# Fitting an antibody to the charged face of a PRC-barrel protein

How does an antibody grip a surface that water already suits so well? Our target, a PRC-barrel domain-containing protein from Methanobrevibacter, offers strands and loops where acids and lysines mingle with a few hydrophobic side chains. Covering a charge costs it some of its water, so the binder must offer something in return.

The target sequence: MDMNDFLDMEVIDKEGQSIGKVDTVEFNEETGTINKIVIKLDKGIFSRAKETITFDQIKNIKDVVLLNIIVDMDK

The starting antibody Fv: VH: QVQLVQSGAEVKKPGASVKVSCKASGYTFEHRQHHWVRQAPGQGLEWMGWIVPVFGNTNYAQKVQGRVTMTADTSTSTAYMDLRSLRSDDTAVYYCARIAFPNALDVWGQGTTVTVSS VL: DIVMTQTPLSLSVTPGQPASISCKSSQSLLHSNGKTYLYWYLQKPGQPPQLLIYEVSNRFSGVPDRFSGSGSGTDFTLKISRVEAEDVGIYYCMQLRRHSATFGQGTKVEIK

Predicted structure:
């Protein structure tokens, strides 16, 4: 899977709710590793809300990014 | 192609149990919320609950809480709904359906007729 | 629990004429995330339900443009601009706001 496939991938929380899409990643420049994933939350047309997800919060990645946490979309 | 295929019709006596299966294909089964919905003869749709297969977490409708167990086998991509202590008013067609973007029940199984009669 | 009330429960329509179905919820379906979790399904005779409209007004893939949804808060409407023979069946509104689903009673649409 390349970065183009990963960006804009659907993100699903532990309860199976679609919460948004992968917006960008944050690199650790010293190790060359991706530390965090930034999710653009699906909160209406005018919302620009984002959530930062660490890799320990990801269950796995296949055709979607599945989180092992519940994201509170009520905020 | 995304598809849900359910087990065949069942005839049961009051007090028995029934276990309906729902086999998925064409998507990552274990990631998606799977719902069970039933429809008594001549009646509307009644939601029963959902499961997220990979975690095994569930949410059941209050009317069936305590009598229903939903499980999944991720190795066979199959969801199960087990309804216990059957009554005649549990006679219905039982459907499974998955959630997909945009948080909708977009694909449904063909339904499983369960008849509970003495 | 959120109660969904549909009206009418039955419609008999001359082919080519419009149909309109109302759905009212006991609580607002507008989520704090700005989305409204209201859906419309059609159950054709002998078939499982099929998705028509998601999030109030968006047609699902393959749904003809003669179907339209509207509404907000607690009051929602499904319209069929010109009813065709293939549109016969039972129409359900559904909410999915609080991790559970509730269906309306259904509206049976028949052709005269």
């Amino acid at each position: 899977m390349d970065m183009n496939d990963f960006l804009d991938m659907e993100v699903i929380d532990k309860e199976g709710q679609s919460i948004g899409k992968v917006d960008t990643v944050e690199f650790n420049e010293e190790t060359g590793t991706i530390n965090k994933i930034v999710i653009k939350l699906d909160k209406g047309i005018f919302s620009r809300a984002k959530e930062t997800i660490t890799f320990d919060q990801i269950k796995n990645i296949k055709d979607v990014v599945l989180l092992n946490i519940i994201v509170d979309m009520d905020k | 192609q995304v598809q849900l295929v359910q087990s065949g019709a069942e005839v049961k006596k009051p007090g028995a149990s029934v276990k309906v299966s729902c086999k998925a294909s064409g998507y990552t089964f274990e990631h998606r919320q799977h719902h069970w919905v039933r429809q008594a003869p001549g009646q509307g749709l009644e939601w029963m609950g959902w499961i997220v297969p990979v975690f095994g977490n569930t949410n059941y409708a209050q009317k069936v809480q305590g009598r229903v167990t939903m499980t999944a086998d991720t190795s066979t991509s199959t969801a199960y709904m087990d309804l216990r202590s059957l009554r005649s008013d549990d006679t219905a067609v039982y459907y499974c359906a998955r959630i997909a973007f945009p948080n909708a029940l977009d694909v449904w199984g063909q339904g499983t007729t369960v008849t509970v009669s003495s | 629990d959120i109660v969904m009330t549909q009206t009418p429960l039955s419609l008999s329509v001359t082919p080519g004429q419009p149909a309109s179905i109302s759905c009212k919820s006991s609580q607002s379906l507008l989520h704090s995330n700005g989305k409204t979790y209201l859906y419309w399904y059609l159950q054709k005779p002998g078939q499982p339900p099929q998705l028509l409209i998601y999030e109030v007004s968006n047609r699902f893939s393959g749904v003809p443009d003669r179907f339209s949804g509207s509404g907000s808060g607690t009051d929602f409407t499904l319209k069929i601009s010109r009813v065709e023979a293939e549109d016969v069946g039972i129409y359900y509104c559904m909410q999915l706001r609080r991790h559970s689903a509730t269906f309306g009673q259904g509206t049976k649409v028949e052709i005269k």

All structures and binding outcomes here are computed predictions, with nothing measured in the laboratory. HC and LC mark the antibody's heavy and light chains, each numbered sequentially.

## Heavy-chain loops and light-chain polar contacts

Q: What happens when we combine HC W50N and HC V52R?

A: The mutant is predicted to bind more weakly. HC Trp50 and HC Val52 originally rest against the target's Glu15. Arginine might seem a natural partner for that acid, but the mutant cannot be placed reliably, so its contacts are unknown. The starting antibody remains the working design.

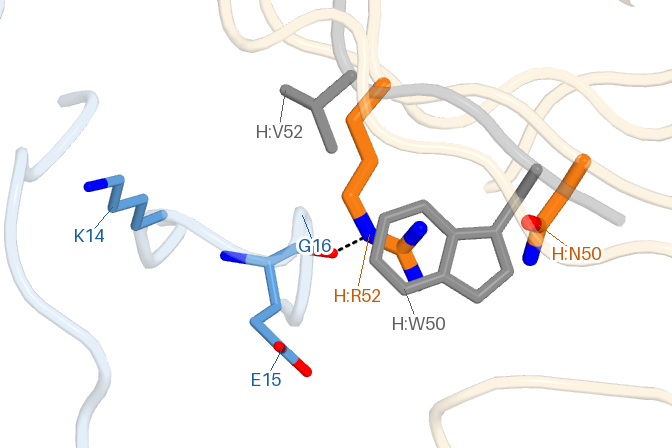
HC W50N and V52R near target Lys14, Glu15 and Gly16, with old side chains gray, new ones orange and target residues blue. Here and below, any dashes link polar atoms that lie close in one sampled model; only those that persist from model to model count as bonds in the text.

Q: What about HC V52A with HC F55Y?

A: Predicted binding is about the same, and neither swap is kept. HC Ala52 still reaches target Glu15. HC Tyr55 retains phenylalanine's contacts with target Lys14, Lys59 and Asn68 but loses Leu66, while HC Asn57 gives up a hydrogen bond to the Lys14 backbone.

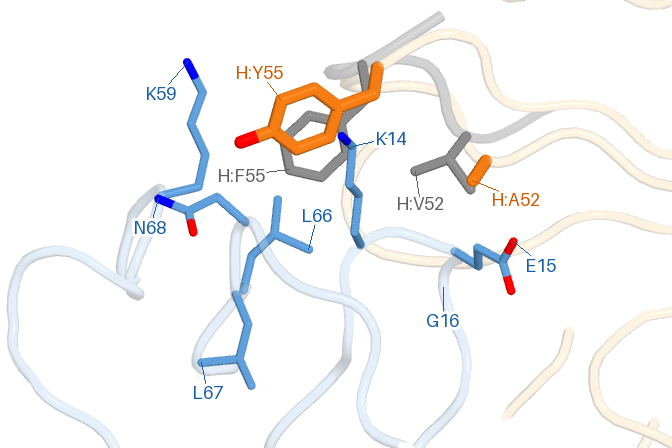
HC V52A and F55Y with target Lys14, Glu15, Lys59, Leu66 and Asn68.

Q: How do HC R32Y and LC H99N fare together?

A: Weaker binding is predicted, so both are dropped. HC Arg32 forms a salt bridge with target Glu10 and leans on Ile12, while LC His99 hydrogen-bonds to target Glu15 and Gln17. The mutant's pose is too uncertain to show what replaces these contacts.

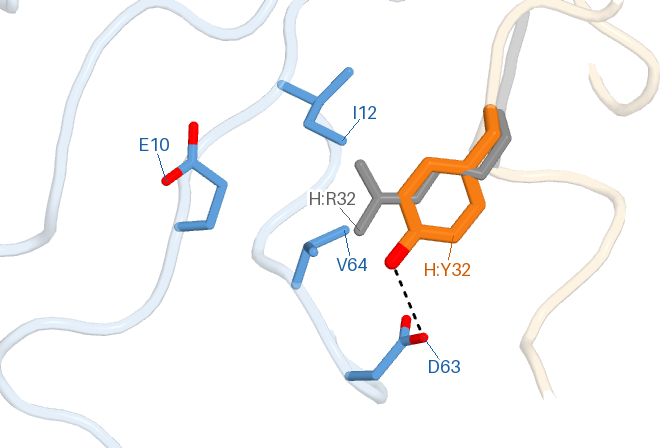
HC R32Y with target Glu10, Ile12, Asp63 and Val64.

Q: And HC R32F with LC H99K?

A: This pair is also predicted to bind more weakly and is set aside, again without a dependable pose. Neither aromatic ring can supply arginine's charge to target Glu10, a plausible shared cause, but LC His99 changes in both mutants too.

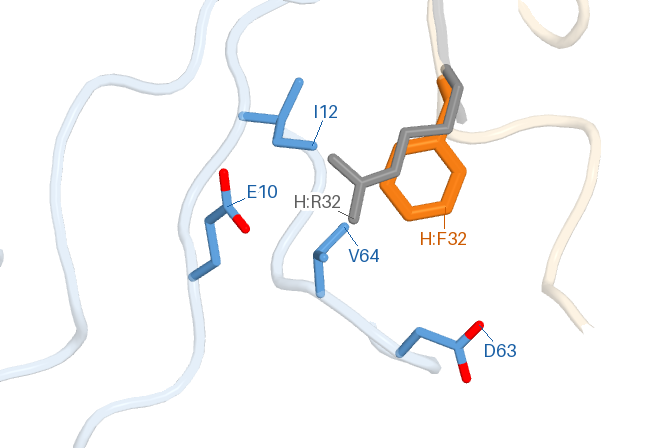
HC R32F with target Glu10, Ile12, Asp63 and Val64.

Q: Suppose we pair HC F55Y with LC K35I?

A: Predicted binding hardly moves, and the working design stands. HC Tyr55 keeps the old ring's contacts and adds a hydrogen bond to the backbone of target Leu67. LC Ile35 touches target Asp42 and Lys43 but forfeits lysine's salt bridge to Asp42. Gain and loss may cancel, or both may be small.

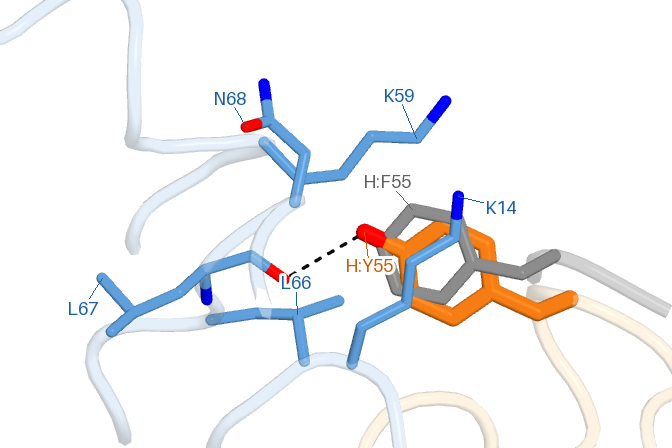
HC F55Y with target Lys14, Lys59, Leu66, Leu67 and Asn68.

## CDR-H1 and CDR-H3

Q: What does HC H31Y do alone?

A: It leaves predicted binding roughly level and is not adopted. Like histidine, tyrosine hydrogen-bonds to target Asn60 and lies against Lys62, Val64 and Leu66. One polar ring apparently does the other's job.

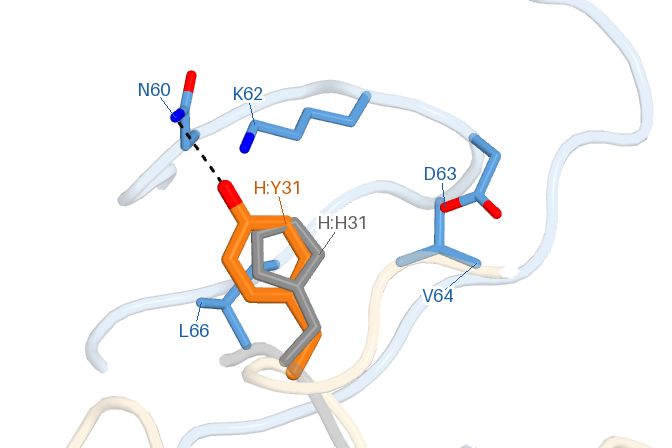
HC H31Y with target Asn60, Lys62, Val64 and Leu66.

Q: What follows from HC T28N plus HC F101Y?

A: Binding is predicted to stay much the same, so neither is carried forward. HC Asn28 preserves threonine's hydrogen bond to target Asp63 but no longer touches Lys62. HC Phe101 rests on target Glu10, whereas tyrosine finds no lasting partner here.

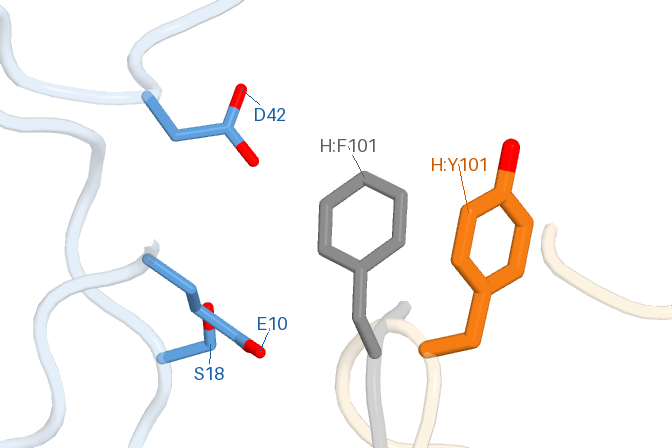
HC F101Y with target Glu10, Ser18 and Asp42.

Q: What would you expect from HC H31D?

A: This mutant is predicted to bind far more tightly and becomes the working design. Aspartate keeps the hydrogen bond to target Asn60 and the contacts with Val64 and Leu66, but unlike histidine it does not press against Lys62. Across the interface, LC His31 loosens its hold on target Met73 and Asp74, while LC Asn33 picks up Met73 and LC Lys35 picks up Lys43.

A small, negative side chain may suit the neighborhood of target Lys62. However, it forms no salt bridge, and target Asp63 is also near, so the contacts do not fully explain so large a gain.

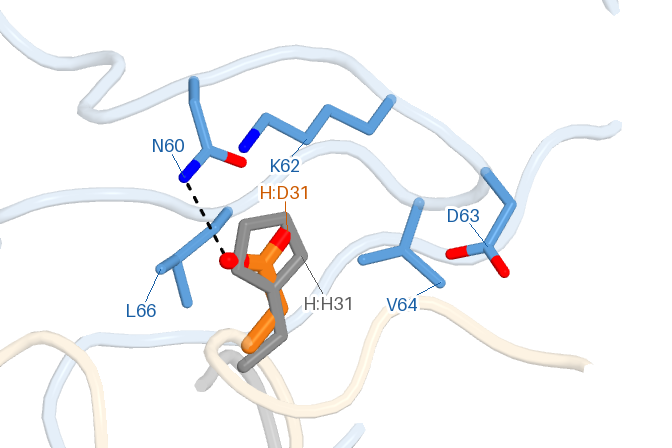
HC H31D with target Asn60, Lys62, Asp63, Val64 and Leu66.

Q: And from HC Y27L, in the same loop?

A: Predicted binding is far weaker, and tyrosine stays. HC Tyr27 only grazes target Asp63, and leucine makes no persistent contact. Yet HC Thr28 loses its contact with target Lys62 and its backbone hydrogen bond to Asp63, and HC Asp31 loses its bond to target Asn60. The ring probably braces the loop so that its neighbors can reach their partners.

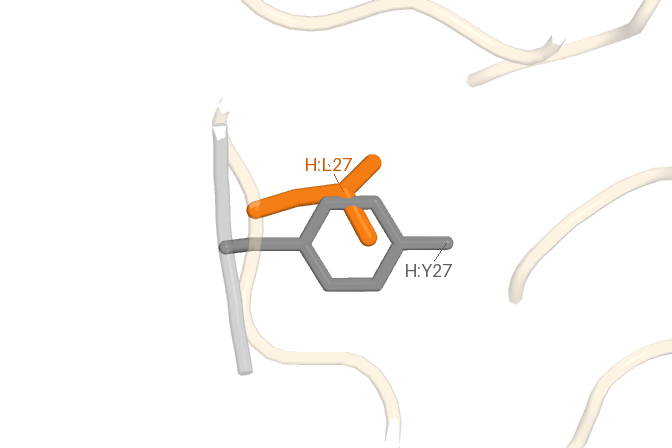
HC Y27L, with the old binder laid onto the new pose and no target residue close enough to draw.

## The first loop of each chain and the third loops

Q: What if HC F101Y comes with LC H31Q?

A: Tighter binding is predicted, and both swaps join the working design. HC Tyr101 lies against target Glu10 and Lys21, as phenylalanine does by this stage. LC Gln31, like the histidine, merely brushes target Asp74. Elsewhere, LC Ser32 gains a hydrogen bond to the Asp74 backbone, and LC Arg98 settles against target Glu15. The benefit may be indirect, and we cannot assign it to either swap.

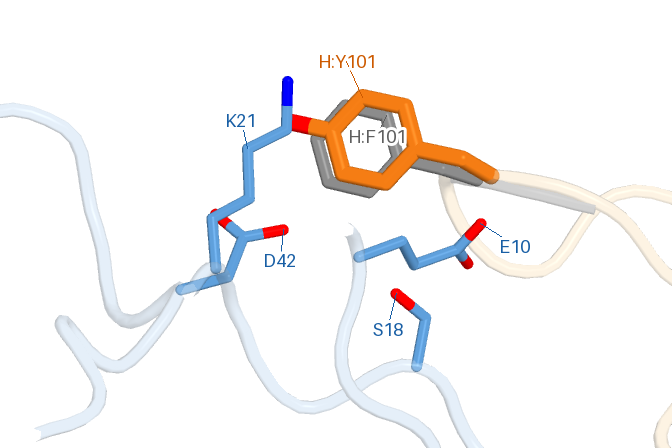
HC F101Y with target Glu10, Ser18, Lys21 and Asp42.

Q: What happens when HC D31H and LC Q31H restore both histidines?

A: The mutant is predicted to bind far more weakly and is discarded. HC His31 again presses on target Lys62. LC His31 gains a hydrogen bond to target Asp74, but LC Arg98 loses its salt bridge to target Asp13. This agrees with the earlier advantage of HC Asp31, although two positions change.

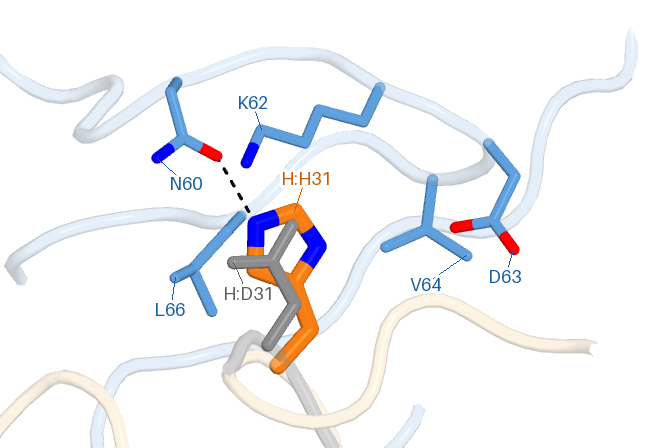
HC D31H with target Asn60, Lys62, Asp63, Val64 and Leu66.

Q: How does HC D31L compare?

A: With leucine, the antibody is predicted to bind more weakly, so aspartate remains. Leucine touches target Asn60, Lys62, Val64 and Leu66 but cannot make the side-chain hydrogen bond to Asn60. That bond cannot be aspartate's whole advantage, since histidine and tyrosine make it too. Charge or compactness probably matters as well.

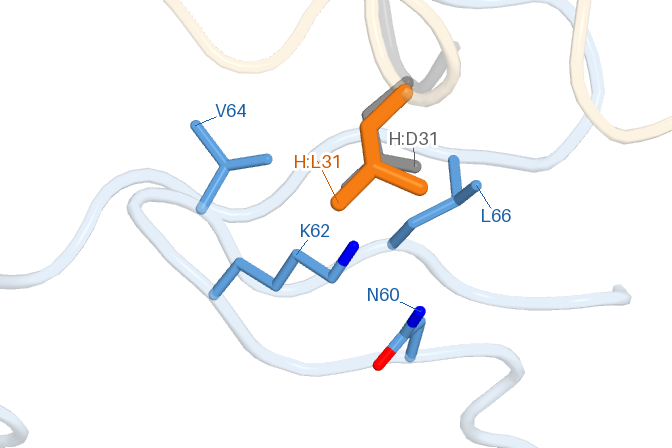
HC D31L with target Asn60, Lys62, Val64 and Leu66.

Q: What about HC D31Y together with LC R98Y?

A: Much weaker binding is predicted, and neither swap survives. HC Tyr31 keeps the bond to target Asn60 and adds contact with Lys62. LC Arg98 forms salt bridges with target Asp13 and Glu15, touches Gln17 and hydrogen-bonds to the Val71 backbone, and its replacement holds none of these. Either swap could contribute to the drop.

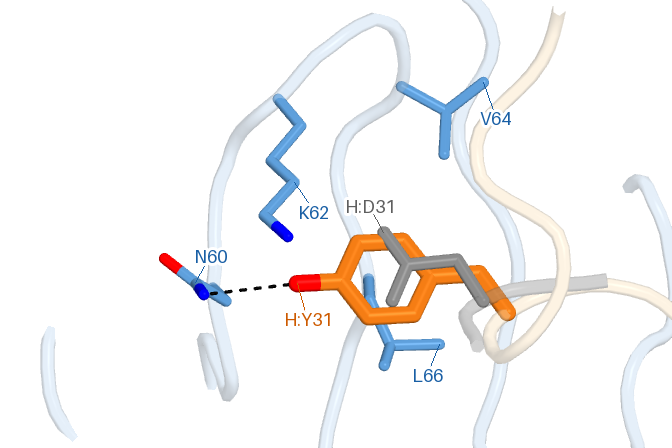
HC D31Y with target Asn60, Lys62, Val64 and Leu66.

## CDR-L1 and CDR-L3 against the target's loops

Q: Where do LC N33H and LC L96K take us?

A: The pair is predicted to bind more tightly, and both enter the working design. LC His33 keeps asparagine's contacts with target Lys43 and Met73, adding a hydrogen bond to Asp74 and a backbone-to-backbone bond with Gly44. LC Lys96 hydrogen-bonds to target Gln17, whereas leucine has no regular partner. Both add polar contacts, so their shares of the gain are unknown.

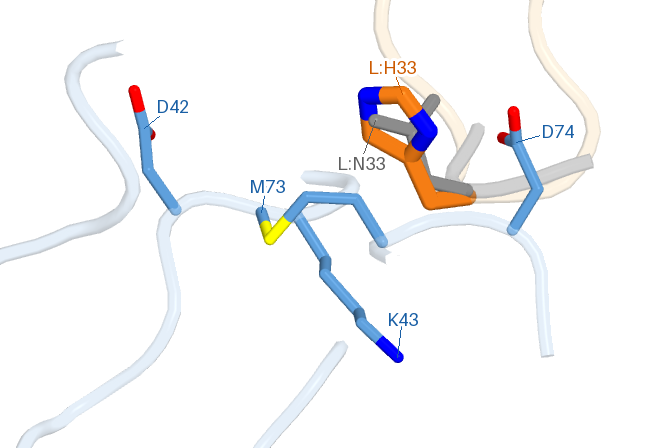
LC N33H with target Asp42, Lys43, Met73 and Asp74.

Q: What does LC G34Y do next door?

A: Predicted binding is essentially unchanged, and glycine stays. Either residue only skims target Gly44, so the ring seems to find little to hold. LC His33 also packs less closely against target Asp74.

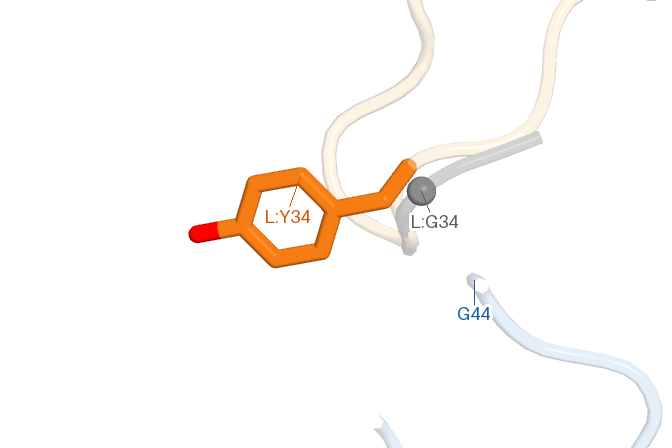
LC G34Y with target Gly44.

## The whole interface

The best design carries HC D31 and Y101 from the swaps H31D and F101Y, along with LC H31Q, N33H and L96K. It is predicted to bind far more tightly than the start, with a confidently modelled interface.

Its sequence: VH: QVQLVQSGAEVKKPGASVKVSCKASGYTFEDRQHHWVRQAPGQGLEWMGWIVPVFGNTNYAQKVQGRVTMTADTSTSTAYMDLRSLRSDDTAVYYCARIAYPNALDVWGQGTTVTVSS VL: DIVMTQTPLSLSVTPGQPASISCKSSQSLLQSHGKTYLYWYLQKPGQPPQLLIYEVSNRFSGVPDRFSGSGSGTDFTLKISRVEAEDVGIYYCMQKRRHSATFGQGTKVEIK

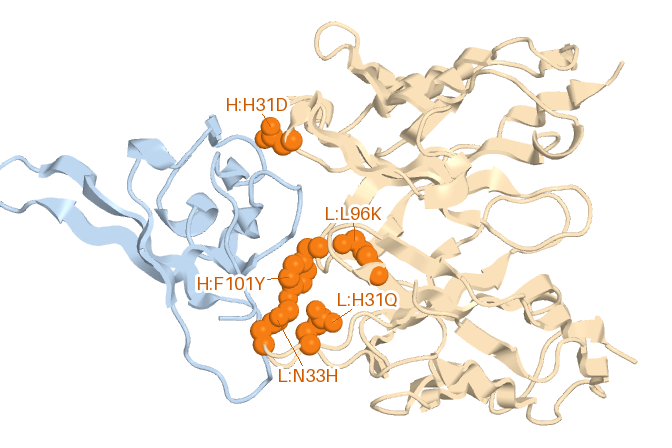
The final complex, with the target pale blue, the binder pale orange and side chains that differ from the start as orange spheres.

So what does this target want? The predictions most clearly favor aspartate at HC 31, beside target Asn60 and Lys62, over a ring or leucine. They also favor tyrosine over leucine at HC 27, apparently to support the loop.

Paired swaps give less direct evidence. They favor positive partners for the target's acids: HC Arg32 for Glu10, and LC Arg98 for Asp13 and Glu15. They support keeping HC Trp50, a small hydrophobic residue at HC 52, and LC His99 around target Glu15. The hydrogen-bonding LC His33 and Lys96 are favored together, as are HC Tyr101 and LC Gln31, while HC 55 accepts phenylalanine or tyrosine.

The predictions argue against trading those arginines for aromatic rings, and against treating a residue as dispensable just because it scarcely meets the target.